# Reading a nanobody interface on a bacterial DUF6935 domain

The target is a bacterial DUF6935 domain-containing protein, possibly just one domain of it: MPCNLAELQALPEAVLDSPFKTAALTVAVLCAYEKDPDACMEMLNFLKGPAEVSTYEKGFIKERLSGKFYKTFSFFEGATPENGYKPNTPYVIRVSENPYSFDEENWATLYVTSGGADHPRPIKLRKKPSAGQWFLNDIQCLADIRVPIAEDPWA

The starting binder is a 124-residue nanobody: DVQLVESGGGLVQPGGSLRLSCAYSGSGFRLLSVDWYRQAPGKERELVAGIRIDPDTGADSTNYADSVKGRFTISRDSAKNTVYLQMNSLKPEDTAVYYCNAEALYTFYRAKYWGQGTQVTVSS

Numbering runs sequentially along each chain, without an antibody scheme. Every structure and every verdict on binding here comes from computer modelling, and none is measured.

The site combines a helical face of the target, including Glu13, Phe20, Ala24 and Leu25, with a strand running from Ile93 to Glu97. The binder's CDR3 lies along that strand, with Phe108, Arg110 and Lys112 forming backbone hydrogen bonds to it. At the margins, binder framework residues Asp1 and Trp114 meet target Ser18 and Glu97, respectively.

Each variant is compared with the parent sequence, meaning the best design so far.

## Tyr109Glu

Is any binding penalty predicted from Tyr109Glu?

Result: Yes, a penalty. In CDR3, Tyr109 rests against target Ala24 and Ile93. Glutamate touches target Glu13, Phe20, Lys21 and Ala24 and makes a hydrogen bond involving backbone with Glu13, but gives up Ile93. Binder Phe108 also loses target Glu13 and Ala24. A carboxylate probably suits this partly oily surface less well than a ring.

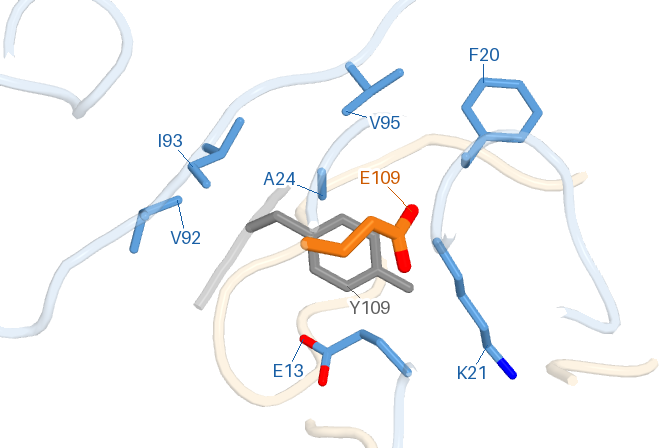
Tyr109Glu near target Glu13, Phe20, Ala24 and Ile93, with the old side chain gray, the new one orange and target residues blue. In every panel, a dashed line is a polar contact in that particular model; the description keeps to bonds found in a majority of the models.

## Tyr109Met and Ala111Phe

How do Tyr109Met and Ala111Phe affect predicted binding?

Result: Very negatively. The parent's Tyr109 covers target Ala24 and Ile93, and its Ala111 sits against target Phe20. The variant has no reliable placement, so its contacts cannot be read. Either the lost ring or the added bulk could be responsible.

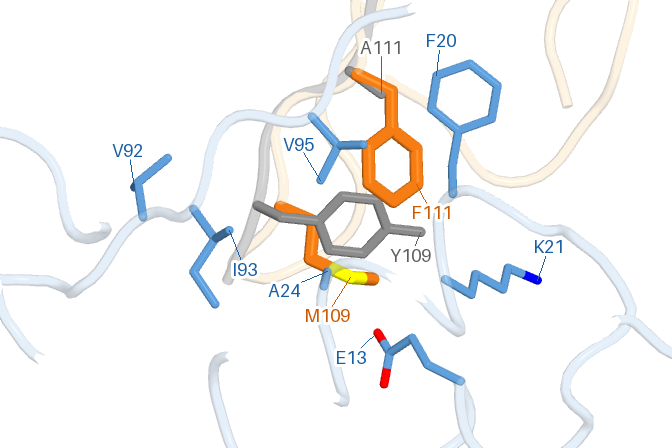
Tyr109Met and Ala111Phe near target Phe20, Ala24, Ile93 and Val95.

## Phe108Leu and Arg110Pro

Could Phe108Leu with Arg110Pro boost the binder's affinity?

Result: No, predicted binding falls sharply, and no dependable pose emerges. The parent's Phe108 nestles among target Met1, Glu13, Ala24, Leu25 and Ile93, while its Arg110 backbone pairs with target Ile93 and Val95. Leucine may underfill the pocket, and proline lacks the amide hydrogen used in strand pairing. Either could matter.

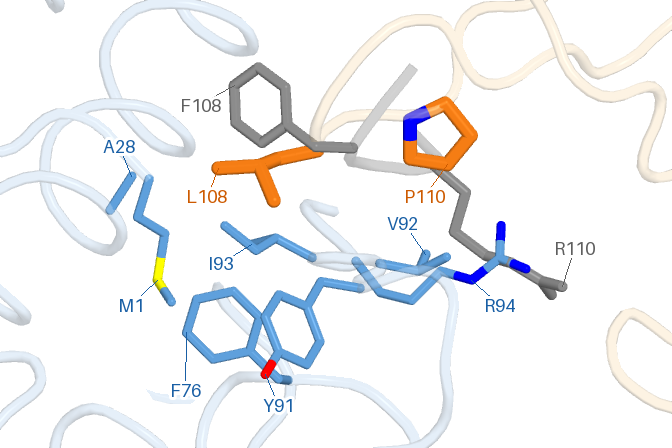
Phe108Leu and Arg110Pro near target Met1, Ala28, Ile93 and Arg94.

## Phe108Tyr and Ala111Ile

Do Phe108Tyr and Ala111Ile carry a predicted binding cost?

Result: Yes, a heavy one, with the binder's position left uncertain. Tyrosine brings a hydroxyl to the pocket by target Leu25 and Ile93, and isoleucine brings a branched side chain toward target Phe20. Both sites may be cramped, but this pair cannot tell them apart.

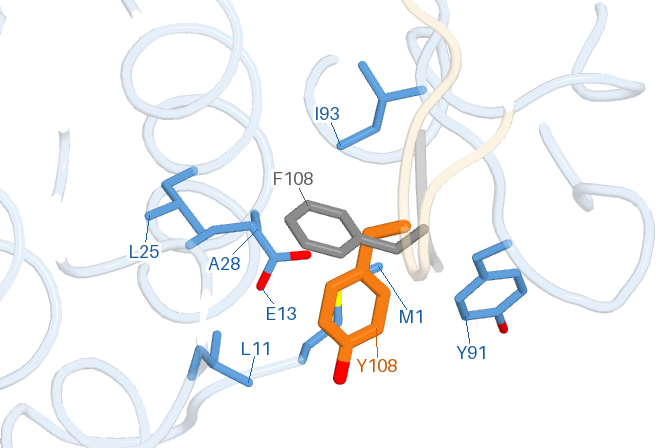
Phe108Tyr near target Leu11, Leu25, Ala28 and Ile93.

## Phe108Tyr

What happens to predicted binding with Phe108Tyr alone?

Result: It drops steeply. One added hydroxyl is enough to leave the model without a credible complex. The target pocket around Ala24, Leu25 and Ile93 plausibly has neither room nor a hydrogen-bonding partner for it.

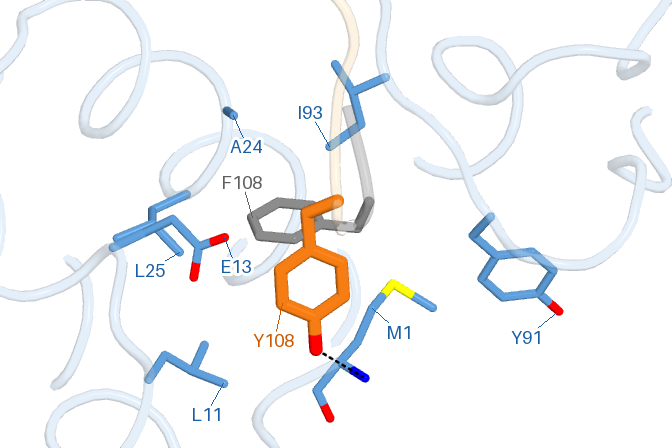
Phe108Tyr near target Met1, Ala24, Leu25 and Ile93.

## Phe108Asp and Lys112Asn

Could Phe108Asp and Lys112Asn strengthen binding?

Result: No, they likely weaken it greatly, and the pose is again unresolved. The parent's Lys112 holds target Val95 through backbone atoms, which asparagine also has. Suspicion therefore leans toward aspartate, which swaps a ring for a charge in a largely nonpolar pocket, though neither replacement is isolated.

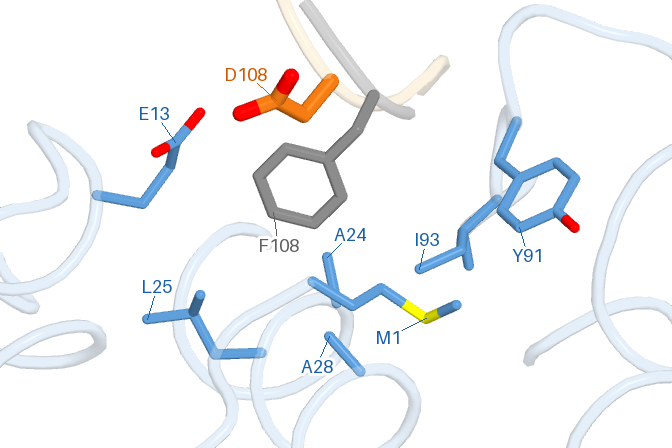
Phe108Asp near target Glu13, Ala24, Leu25 and Ile93.

## Ala111Phe

Is a binding penalty expected from Ala111Phe by itself?

Result: Yes, a large one, with no trustworthy pose. Alanine's methyl group already touches target Phe20, so a ring probably cannot fit without disturbing the neighbouring strand pairing. This replacement could by itself account for the earlier loss with Tyr109Met.

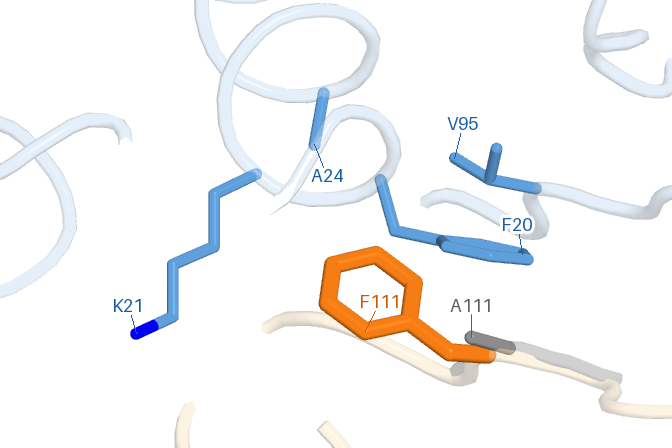
Ala111Phe near target Phe20, Lys21, Ala24 and Val95.

## Leu105Phe

How is modelled binding affected by Leu105Phe?

Result: It isn't, really. In CDR3, Leu105 only grazes target Val92, whereas phenylalanine leans firmly on it. Binder Thr107 gains a hydrogen bond to target Glu13 and binder Lys112 reaches target Ser96, while binder Phe108 lets go of target Met1. Extra contact need not bring a benefit, and the starting design remains the parent sequence.

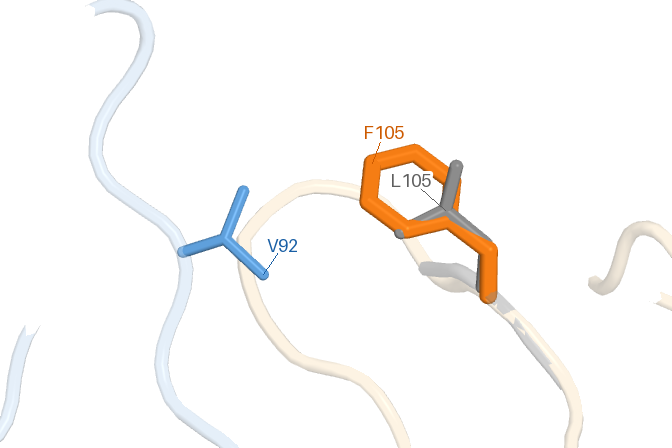
Leu105Phe beside target Val92.

## Thr107Arg

Could Thr107Arg raise affinity for the target?

Result: Yes, it likely boosts binding. In CDR3, threonine just brushes target Glu13, while the longer, positive arginine forms a salt bridge with it. The Ser96 gain and Met1 loss on the target recur, but they also accompanied the neutral Leu105Phe, so the charge pair is the likelier cause. This variant becomes the parent sequence.

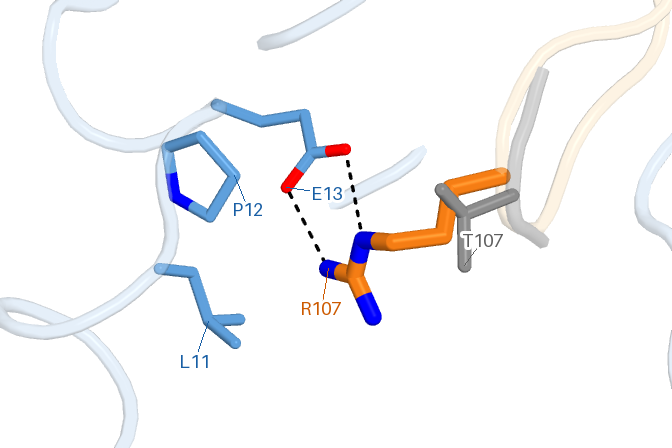
Thr107Arg near target Leu11, Pro12 and Glu13.

## Arg110Ser and Ala111Gly

Any predicted binding penalty from Arg110Ser and Ala111Gly?

Result: None; it's a bonus. Serine gives up arginine's salt bridge to target Glu77 and its packing on Val92 and Arg94, yet keeps the backbone pairing with Ile93 and Val95. Glycine only skims target Phe20 and Val95.

Binder Glu103 now forms a salt bridge with target Arg94 and binder Leu105 settles on target Val92, although binder Trp114 loses its hydrogen bond to target Glu97. Smaller side chains may let the strands sit together more comfortably. The replacements are carried forward together, their separate shares unknown.

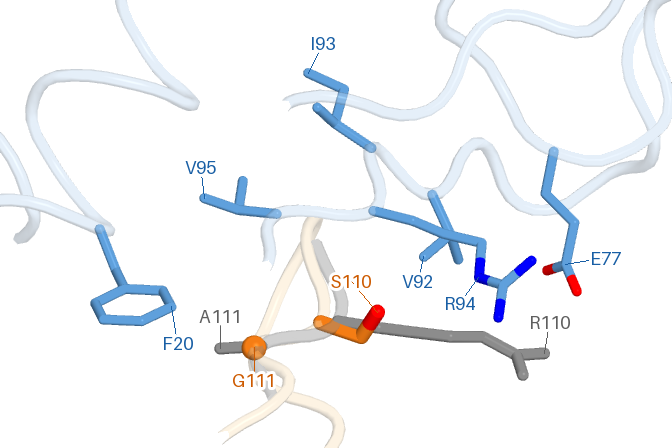
Arg110Ser and Ala111Gly near target Phe20, Glu77, Arg94 and Val95.

## Pro55Leu

How does Pro55Leu alter predicted binding?

Result: Hardly at all. Neither residue at this CDR2 position keeps in touch with the target. Binder Trp114 regains its hydrogen bond to target Glu97 without evident benefit, and the parent sequence stands.

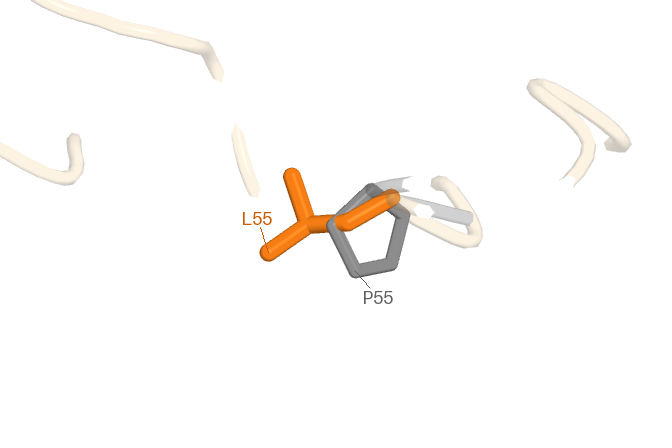
Pro55Leu, with no target residue near enough to draw.

## Tyr106Phe

Could Tyr106Phe tighten binding?

Result: No, binding likely stays level. Although position 106 lies in CDR3, neither ring makes lasting contact with the target, so the hydroxyl seems dispensable. The bond from binder Trp114 to target Glu97 reappears here too, and the parent sequence is unchanged.

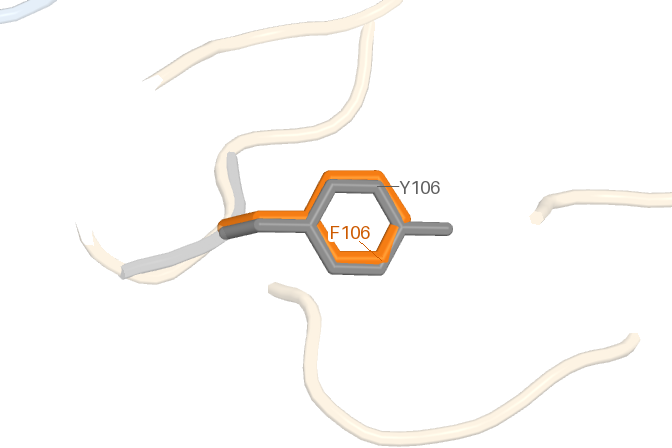
Tyr106Phe, with no target residue within drawing range.

## Leu32Arg and Tyr113Ser

Do Leu32Arg and Tyr113Ser come at a predicted cost to binding?

Result: No, they bring a gain. In CDR1, Leu32 has no steady partner, but arginine reaches target Glu77 and forms a salt bridge. In CDR3, position 113 trades tyrosine's contact with target Phe20 for serine's with Glu97.

Like charges also draw close: binder Arg32 to target Arg94, and binder Glu103 to target Glu77. The opposite-charge pairings in this cluster may offset that repulsion. Neither replacement is tested alone, and both enter the parent sequence.

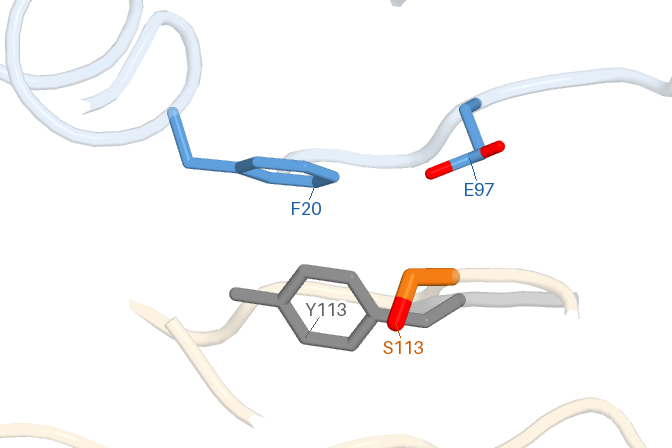
Tyr113Ser near target Phe20 and Glu97.

## Ser110Phe and Ser113Asn

How does modelled binding respond to Ser110Phe and Ser113Asn?

Result: Very badly. Phenylalanine keeps serine's backbone pairing and adds packing on target Val92 and Arg94, while asparagine touches target Phe20 as well as Glu97. But binder Arg32 loses its salt bridge to target Glu77. The ring may crowd that arginine out, though asparagine could contribute to the decline.

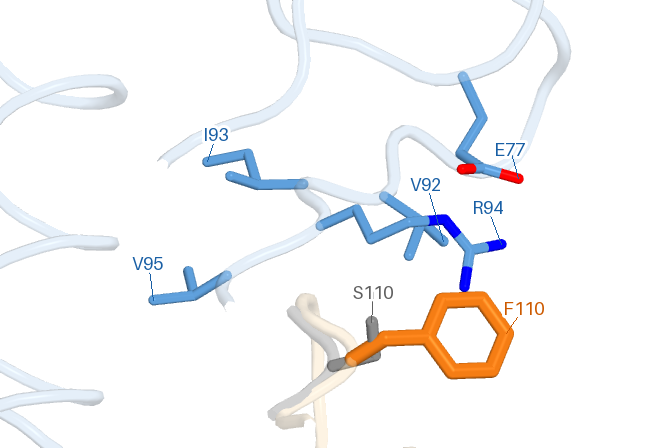
Ser110Phe near target Glu77, Val92 and Arg94.

## Arg32Lys and Ser110Met

Could Arg32Lys with Ser110Met improve affinity?

Result: No, the pair likely reduces it. Lysine keeps the positive charge but loses arginine's bridge to target Glu77. Methionine retains the backbone pairing and lies against target Arg94, while binder Arg107 slips off target Pro12. Lysine's shorter reach, methionine's bulk or both may be at fault.

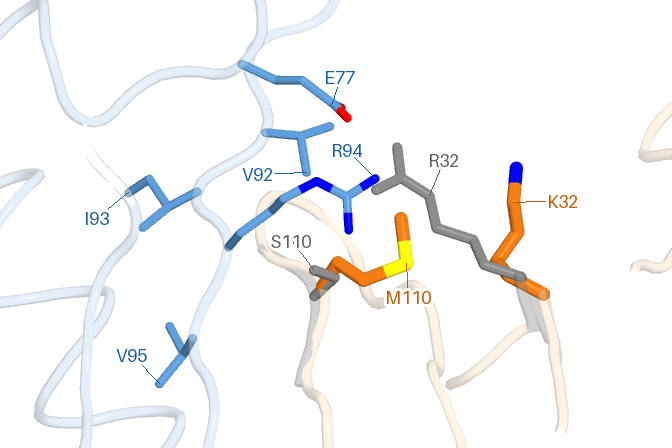
Ser110Met and Arg32Lys near target Glu77, Val92 and Arg94.

## Arg32Leu and Arg107Thr

Is a binding penalty predicted from Arg32Leu and Arg107Thr?

Result: Yes, a severe one. These reversions remove the salt bridges to target Glu77 and Glu13, and the binder shifts. Thr107 hydrogen-bonds to target Glu13 and touches Leu11, binder Tyr106 meets target Glu13 and Lys21, and binder Asp1 swaps target Ser18 for a salt bridge with Lys21. The new contacts apparently cannot make up for the lost ones.

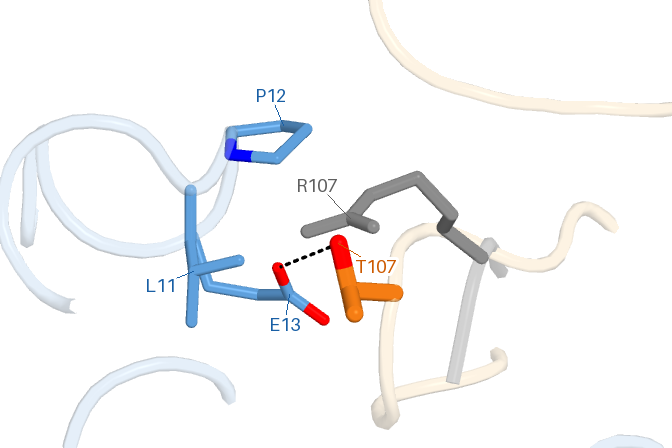
Arg107Thr near target Leu11, Pro12 and Glu13.

## Arg32Leu and Ala104Met

How is predicted binding affected by Arg32Leu and Ala104Met?

Result: Negatively. Leucine again forfeits the bridge to target Glu77, and neither alanine nor methionine at CDR3 position 104 engages the target. The lost bridge is the simplest explanation, though an indirect effect of methionine remains possible. The decline is milder than with Arg107Thr, consistent with Arg107 making its own contribution.

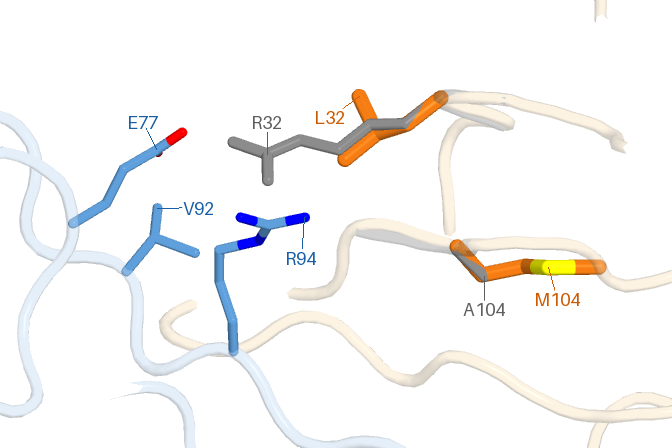
Arg32Leu and Ala104Met near target Glu77, Val92 and Arg94.

## The resulting design

The best design overall carries Leu32Arg, Thr107Arg, Arg110Ser, Ala111Gly and Tyr113Ser: DVQLVESGGGLVQPGGSLRLSCAYSGSGFRLRSVDWYRQAPGKERELVAGIRIDPDTGADSTNYADSVKGRFTISRDSAKNTVYLQMNSLKPEDTAVYYCNAEALYRFYSGKSWGQGTQVTVSS

It is predicted to bind far better than the starting nanobody, with a confidently modelled interface.

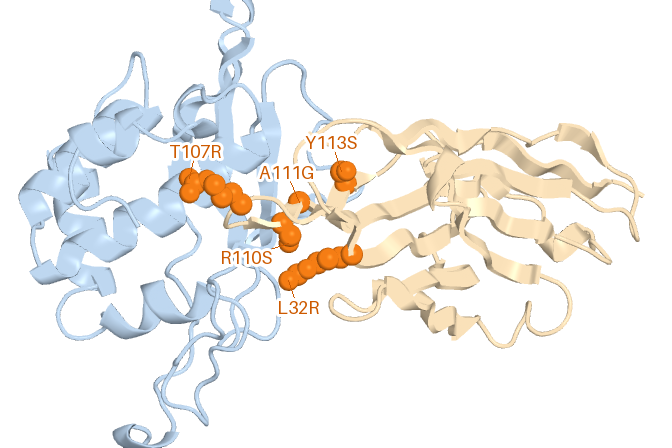
The final complex, with the target pale blue, the binder pale orange and side chains that differ from the start as orange spheres.

## What this target wants

The predictions favor a CDR3 that pairs its backbone with the target strand through binder positions 108, 110 and 112. They favor phenylalanine at 108, against target Ala24, Leu25 and Ile93, with tyrosine beside it at 109. Small side chains appear to suit 110 and 111, and serine at 113 is supported only in combination.

Around that core, they favor complementary charges: binder Arg107 for target Glu13, binder Glu103 for target Arg94 and, on evidence from paired replacements, binder Arg32 for target Glu77.

They disfavor even an added hydroxyl at binder position 108, glutamate at 109 and bulk at 111, and they suggest avoiding proline or large side chains at 110. The replacements tried at 55, 105 and 106 make little predicted difference.